# A helical minibinder on a DinB family protein

The binder covers a largely helical surface of a DinB family protein from Alphaproteobacteria. Nonpolar side chains line this surface, with histidines, charged residues and short loops among and around them. The binder has 63 residues and lays two helices across it.

Target sequence: MHADHADGMDHAVPDKDRPAGSALLTEPGQGAFAALSEVVRVLEADPNTNWSRVDLAGLRAHLVDMDRLISDTVVTETELPNGLSASATGDVETTTTLRRMVPAHAAQLAKDDRWRVESLEIDDGMELRVTSEDPAAIARIKGLGFFGLMASQEHHREHHLMMARGEDANVH

Starting binder: NDADDARIDALADRLEDAAVRFAREMIERSGKKRSKKENERLVAFLSFLFMNYLYDFLSKAFS

A model of the two together, with the target as the first chain:
């Protein structure tokens, strides 16, 4: 459903102008344009870029999804004695994304043995529960909150490269 | 190979600054007042989402 906006810019030089009146429908924010422009600059500067494999439309759609998640998701957090329960809800499109994203990130979080992770479907989104028996981990869970937990990662770029290339990255 | 992995990692590092700027601009555009800690968590979350996608994207662009 993204395609009707993608064809407005067919020059290599990024266009900083934004079409009037389209920001509420399909238009990415100015930050997304800046990020796309930097990616294009990096790819154009590298003679090894395989342009037949570059999917800028897909990247743009991903940035639009990120923008939508931050603006549309409603998060309600409930402290538990041993952790946190968070519900993340939104409209139909946001719910669809949450139901893909939250279980996937919960699976990544669960590889860390500091805590136990559970994700559950709810009417308009997902619930994430993260608990621990270690007081230091409990404090960290409560301090991170939903977005901090979703950003918690086994934070090595080598791991990301192995996953991107289809290699199994052992994470415990 | 290791040289290709190192190049992709270096390009991803350069783009991480763009991801952080993207996240901060979106948080500011929302107009919502948030604590400093909440803003930092949101920046981390949005940066993580962008970087996770970006590694796959770059891997394909240089394959």
């Amino acid at each position: 459903m993204h395609a009707d906006h993608a064809d407005g810019m067919d020059h290599a030089v990024p266009d900083k102008d934004r079409p009037a009146g389209s920001a509420l429908l399909t238009e990415p924010g100015q930050g997304a344009f800046a990020a796309l422009s930097e990616v294009v600059r990096v790819l154009e500067a590298d003679p090894n870029t395989n342009w037949s494999r570059v999917d800028l439309a897909g990247l743009r759609a991903h940035l639009v999804d990120m923008d939508r998640l931050i603006s549309d998701t409603v998060v309600t957090e409930t402290e538990l004695p041993n952790g946190l329960s968070a519900s993340a809800t939104g409209d139909v499109e946001t719910t669809t994304t949450l139901r893909r994203m939250v279980p996937a990130h919960a699976a990544q979080l669960a590889k860390d043995d500091r805590w136990r992770v559970e994700s559950l479907e709810i009417d308009d989104g997902m619930e994430l529960r993260v608990t621990s028996e270690d007081p230091a981990a409990i404090a960290r869970i409560k301090g991170l909150g939903f977005f901090g937990l979703m950003a918690s990662q086994e934070h090595h770029r080598e791991h990301h490269l192995m996953m991107a290339r289809g290699e199994d990255a052992n994470v415990h | 190979n290791d040289a290709d992995d190192a190049r992709i990692d270096a390009l991803a590092d350069r783009l991480e600054d763009a991801a952080v700027r993207f996240a901060r601009e979106m948080i500011e555009r929302s107009g919502k007042k948030r604590s400093k800690k909440e803003n930092e968590r949101l920046v981390a979350f949005l940066s993580f989402l962008f970087m996770n996608y970006l590694y796959d994207f770059l891997s394909k662009a240089f394959s």

All structures and outcomes here come from computation, and no affinity is measured. Each variant is compared with the baseline, the best design so far, and edited positions always belong to the binder.

## The far end of the second helix

Q: The first variant changes F to L at position 62, where the ring rests against target L43, D46, N48 and T49. Is it predicted to bind better than the baseline?

A: No, they are on par, and the baseline stays. Leucine keeps only D46 and T49, so the full reach of the ring seems dispensable.

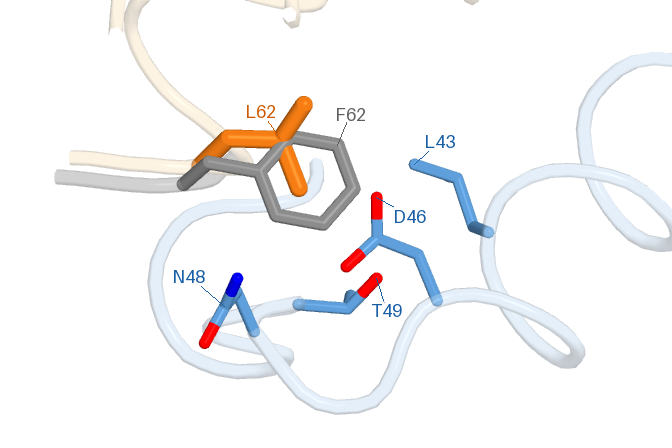
F to L at position 62 beside target L43, D46, N48 and T49, with the old side chain gray, the new one orange and the target's residues blue. In every panel, a dashed line is a polar contact in that particular model; the description keeps to bonds found in a majority of the models.

Q: Binder Y53 lies against target G58, L59 and H62 and hydrogen-bonds to the G58 backbone. What is the predicted verdict on Y to L at position 53?

A: Detrimental. Leucine touches target H62 and M66 but loses G58 and L59. It probably lacks both the length and the hydroxyl needed to reach that backbone.

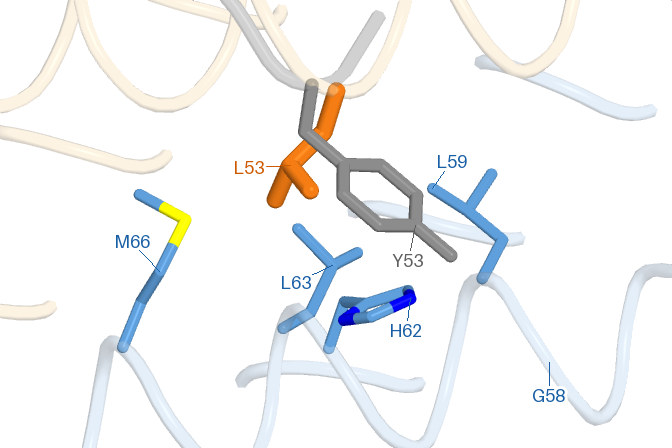
Y to L at position 53, with target G58, L59, H62 and M66.

Q: Binder Y55 contacts target H160 and L161. Would ordering Y to F at position 55 be expected to give a better binder?

A: No, an equivalent one. Phenylalanine only grazes L161, which suggests that this tyrosine's contacts contribute little.

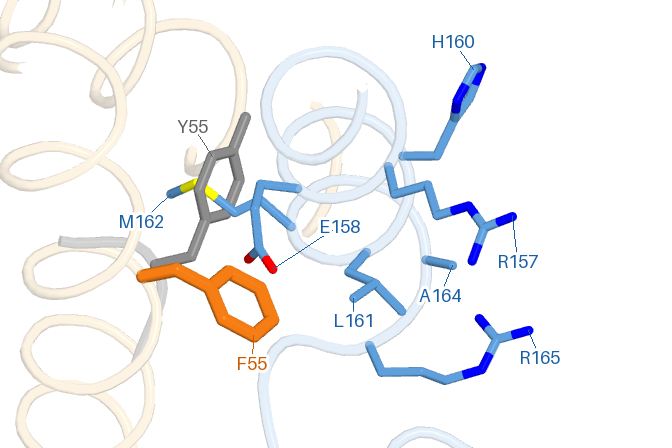
Y to F at position 55, with target H160 and L161.

## Contacts along both helices

Q: Binder E25 touches target G31 and hydrogen-bonds to its backbone, while binder L46 sits against target M66 and I70. How do E to I at position 25 and L to H at position 46 together affect predicted affinity?

A: There is no discernible effect. Isoleucine moves to target L25, histidine keeps M66 and I70, and binder R21 gains a salt bridge to target E38. Gains and losses may cancel.

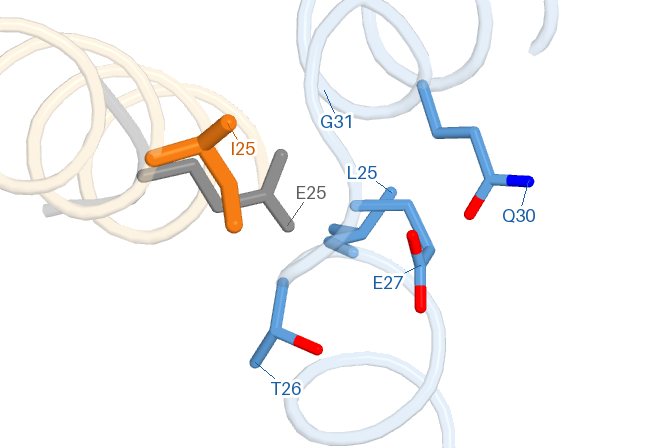
E to I at position 25, with target L25 and G31.

Q: Binder R29 brushes target G29 and D67, and binder A61 shares a backbone hydrogen bond with target N50. With R to N at position 29 and A to L at position 61, is the modelled binder better?

A: No, it is poorer. The prediction cannot place it reliably, so there are no contacts to explain the loss or to single out either edit.

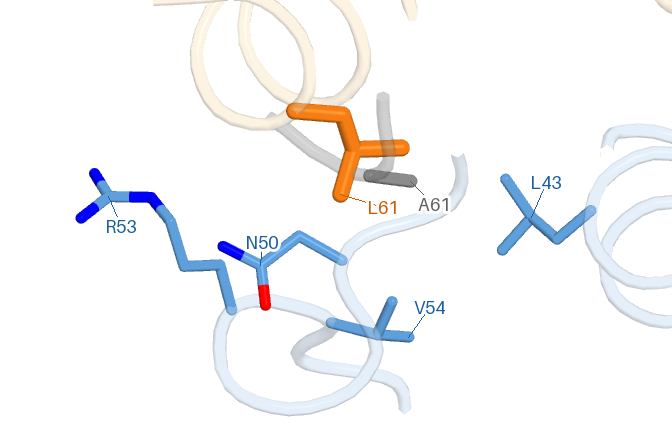
A to L at position 61, with target L43, N50, R53 and V54.

Q: Binder K37 only skims target G143. What is the computed verdict on K to S at position 37?

A: Neutral. Serine finds no lasting partner, but the lysine apparently offers little to lose.

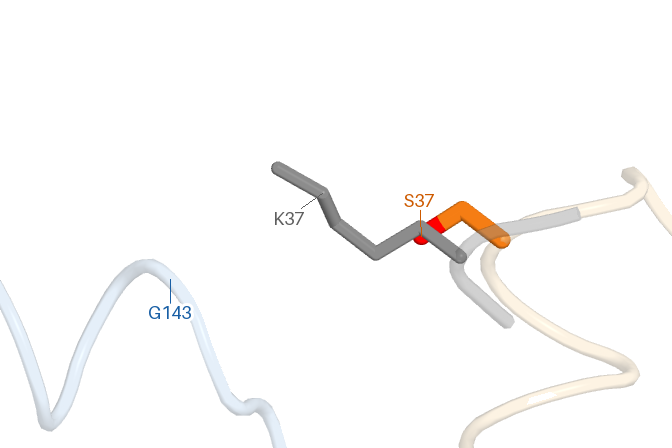
K to S at position 37, with target G143.

## The first helix and its neighbours

Q: Binder L15 nestles against target E38, V39 and V42. Should ordering L to A at position 15 bring a predicted improvement?

A: No, a worse binder. Alanine just reaches E38 and loses the valines, probably leaving a nonpolar patch poorly covered.

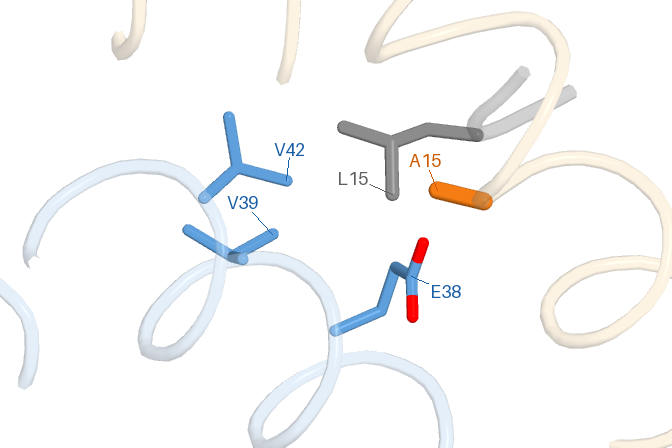
L to A at position 15, with target E38, V39 and V42.

Q: Binder R7 touches target N48, and binder E16 has no regular partner on the target. What do R to K at position 7 and E to R at position 16 do to predicted affinity?

A: It increases, and both edits enter the baseline. K7 forms a salt bridge with target D46, R16 has no persistent contact here, and binder R34 gains a hydrogen bond to the target's I70 backbone. Better charge matching is plausible, but neither edit is tested alone.

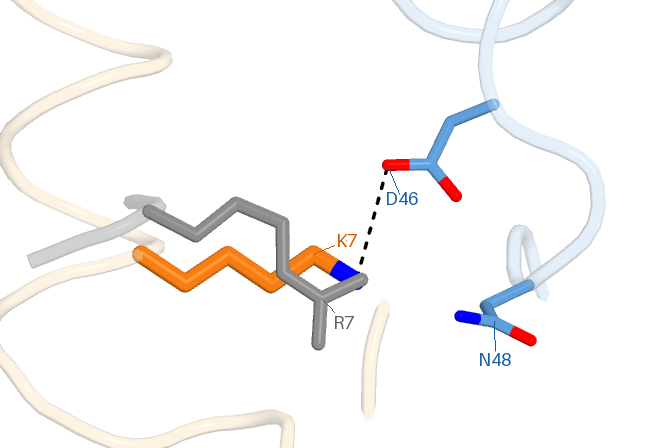
R to K at position 7, with target D46 and N48.

## The second helix and the nonpolar face

Q: Binder F50 contacts target A35, L63 and M66, and binder L54 grazes target V39. Does the variant with F to Y at position 50 and L to E at position 54 beat the baseline in the prediction?

A: No, it is a far poorer binder. Tyrosine keeps the same partners and glutamate presses against V39, while the salt bridge from binder K7 to target D46 disappears. Placing a hydroxyl and a charge in nonpolar surroundings is probably costly, though their shares cannot be separated.

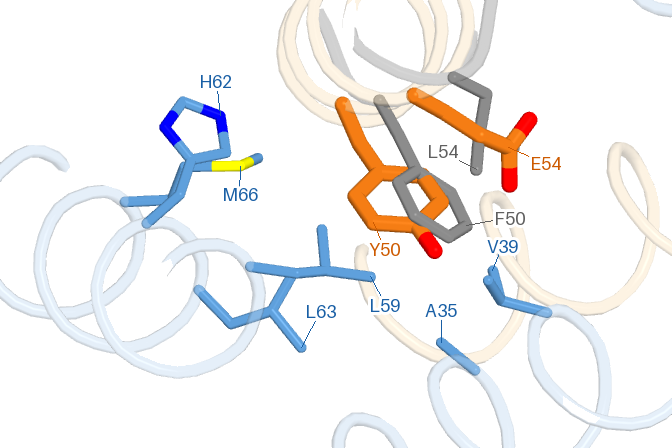
F to Y at position 50 and L to E at position 54, with target A35, V39, L63 and M66.

Q: Binder F57 sits among target V39, L43, V54, D55, L56 and L59. What verdict does the computation give on F to Y at position 57?

A: Strongly detrimental, and no trustworthy bound arrangement emerges. This mostly nonpolar pocket may have neither room nor a hydrogen-bond partner for the added hydroxyl.

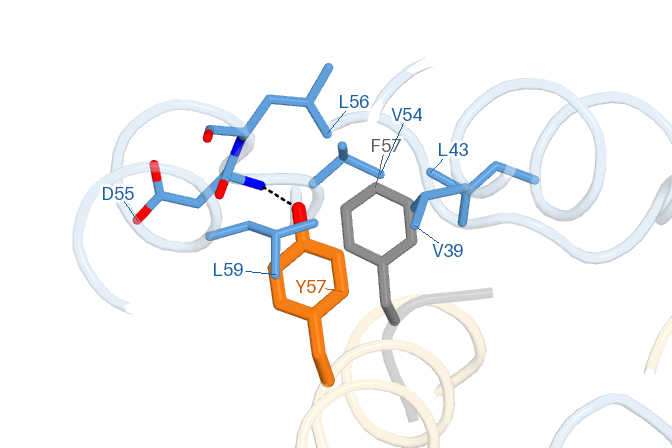
F to Y at position 57, with target V39, L43, V54, L56 and L59.

Q: Binder L15 covers target E38, V39 and V42, and binder L42 meets target I70 and F147. Would ordering L to S at position 15 with L to A at position 42 give a better predicted binder?

A: No, a worse one. Serine only brushes E38 and V39, and alanine keeps F147 alone. Since shrinking position 15 also hurts by itself, that edit could account for the loss.

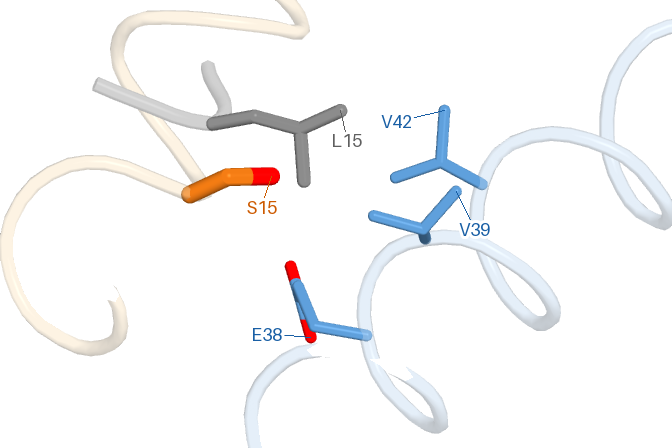
L to S at position 15, with target E38, V39 and V42.

## The middle of the interface

Q: Binder F22 lies against target G31, A32, L63 and M66. How does F to E at position 22 affect computed affinity?

A: Affinity increases, and this variant becomes the baseline. Glutamate touches target F33 and A35 and hydrogen-bonds to the backbone of A34 and A35, while binder M26 gains target F33 and L63. Backbone NH groups near the start of a helix often lack partners, which likely makes a carboxylate welcome here.

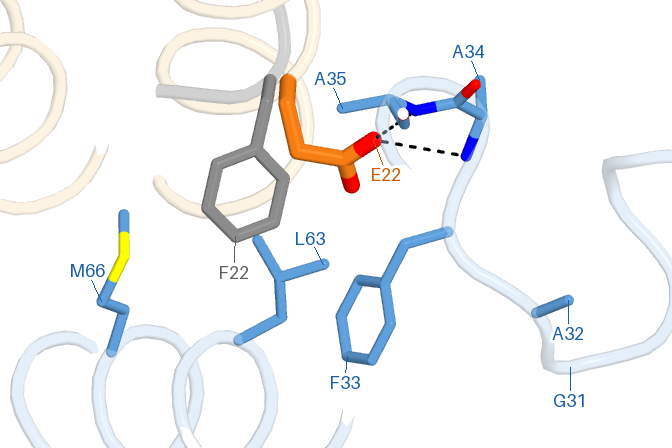
F to E at position 22, with target F33, A34, A35, L63 and M66.

Q: Binder L54 makes only glancing contact with target V39. Is the variant with L to D at position 54 predicted to be the better binder?

A: No, it is much poorer and cannot be positioned with confidence. Both variants with an acid here fare badly, suggesting that even a light contact can sit where charge is hard to accommodate.

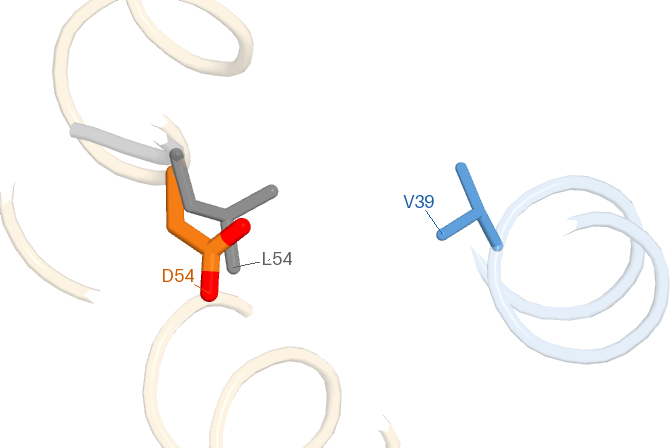
L to D at position 54, with target V39.

Q: Binder L46 rests on target M66 and I70. What is the modelled verdict on L to V at position 46?

A: Neutral. Valine keeps both partners, as histidine does, so this site appears to accept several shapes.

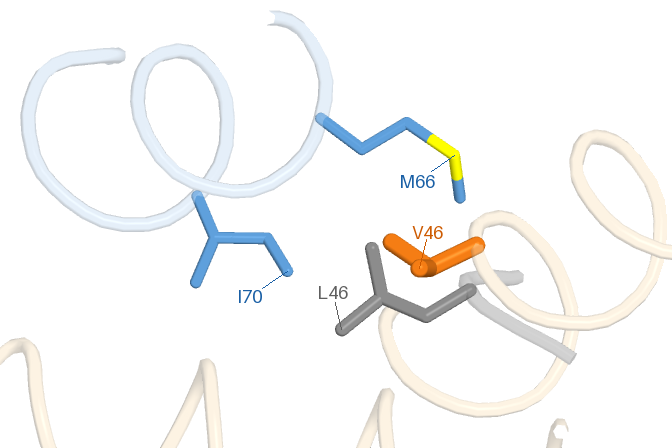
L to V at position 46, with target M66 and I70.

## Around the target's F147 and H105

Q: Binder A18 touches target E38, and binder F45 contacts target M101, F147, M150 and A151. Would ordering A to Y at position 18 with F to M at position 45 be expected to improve binding?

A: No, a worse binder is predicted. Methionine retains only F147. Tyrosine lands on target A34 and A35, and binder E22 shifts its hydrogen bond from target A34 to A32. Lost ring packing, crowding near E22, or both may be responsible.

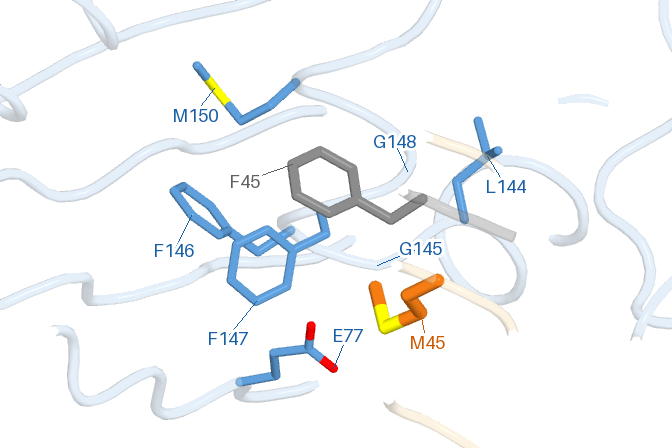
F to M at position 45, with target F147 and M150.

Q: Binder F48 lies against target A151 and Q153. What effect does F to Q at position 48 have on predicted affinity?

A: None that is discernible. Glutamine meets target E154 instead, and this fairly polar edge seems not to need a ring.

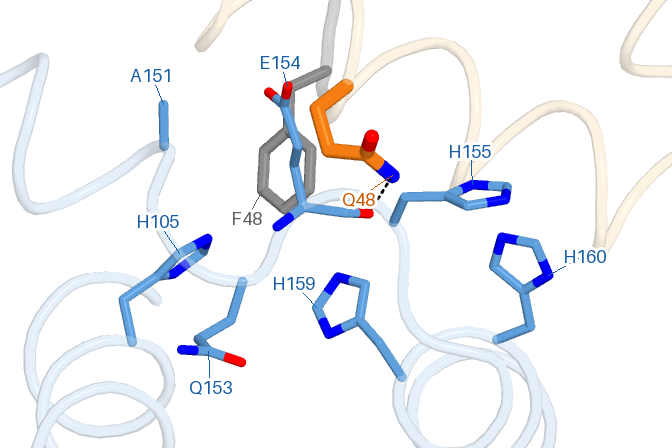
F to Q at position 48, with target A151, Q153 and E154.

Q: Binder R41 touches target L144 and hydrogen-bonds to the backbone of G143 and L144. Does R to P at position 41 make a better binder in the model?

A: No, they are on par. Proline loses those bonds but contacts target F147, and binder L42 gains target I70. The new packing may offset the loss, although proline usually strains a helix.

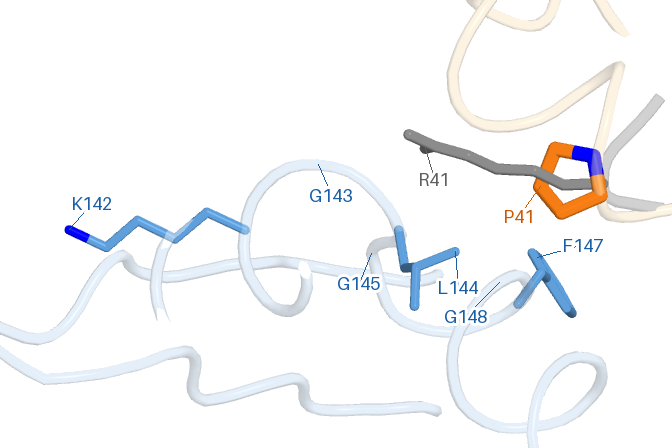
R to P at position 41, with target G143, L144 and F147.

Q: Binder L49 contacts target M66 and M101, with a backbone hydrogen bond to target H62. What is the predicted verdict on L to E at position 49?

A: Beneficial, and the edit joins the baseline. Glutamate lies against H62, M66 and M101 and hydrogen-bonds to target H105. Its carbon chain probably preserves the packing while its carboxylate finds a polar partner.

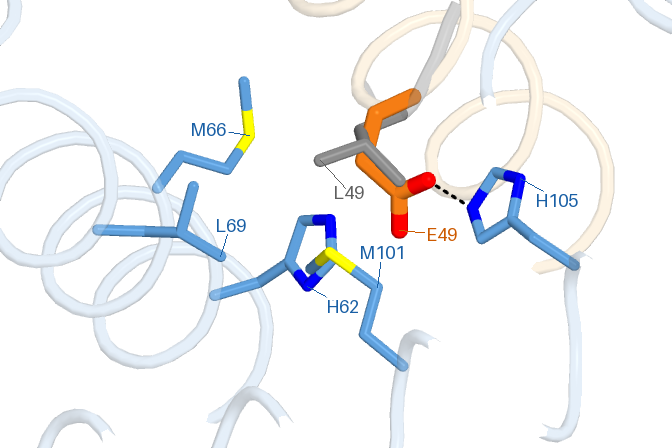
L to E at position 49, with target H62, M66, M101 and H105.

Q: Binder M26 touches target F33, L63, M66 and D67, and binder L42 touches target F147. Would ordering M to I at position 26 with L to V at position 42 give a better computed binder?

A: No, an equivalent one, so the baseline stands. Isoleucine trades F33 and L63 for target I70, and valine contacts I70 and F147. Nonpolar coverage seems merely redistributed.

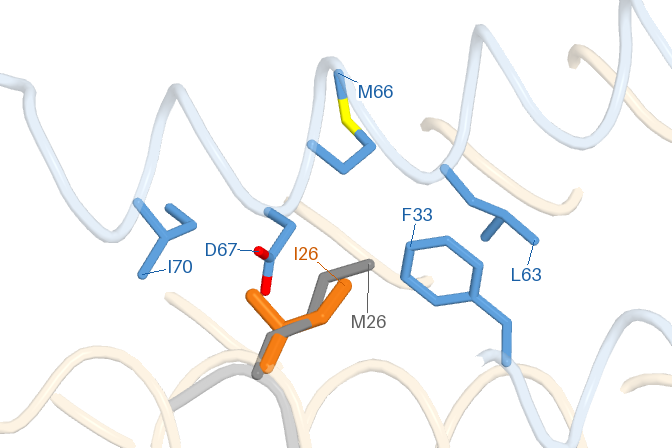
M to I at position 26, with target F33, L63, M66, D67 and I70.

## What this target wants from a binder

The best design carries R to K at position 7, E to R at position 16, F to E at position 22 and L to E at position 49. It is predicted to bind far better than the start, and its interface is modelled with confidence.

Final binder: NDADDAKIDALADRLRDAAVREAREMIERSGKKRSKKENERLVAFLSFEFMNYLYDFLSKAFS

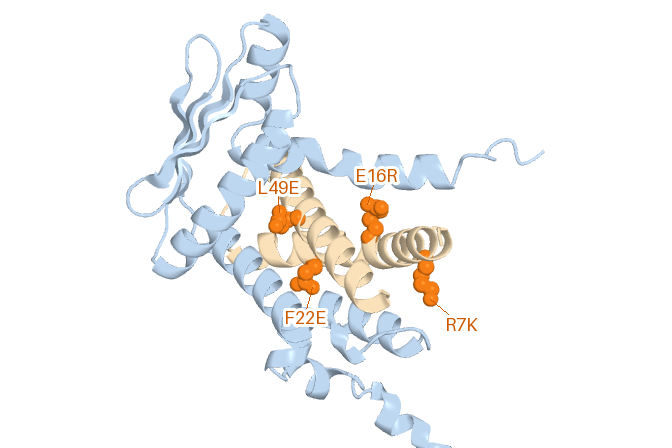
The whole final complex, with the target pale blue, the binder pale orange and the side chains that differ from the start as orange spheres.

The predictions favor a nonpolar core: binder F57 in the pocket around target L43 and L59, L15 over target V39 and V42, and Y53 reaching the target's G58 backbone. Binder F45 and F50 also appear worth keeping, though each is changed only alongside another edit.

They favor glutamate where a hydrogen-bond donor awaits it, at position 22 for the target's A34 and A35 backbone and at position 49 for target H105. Binder K7 and R16 help as a pair, and in the final model they form salt bridges with target D46 and E158, respectively. Positions 37, 41, 46, 48, 55 and 62 tolerate the replacements tried.

The predictions argue against an acid at position 54, a hydroxyl on the ring at 57, a small residue at 15 and leucine at 53.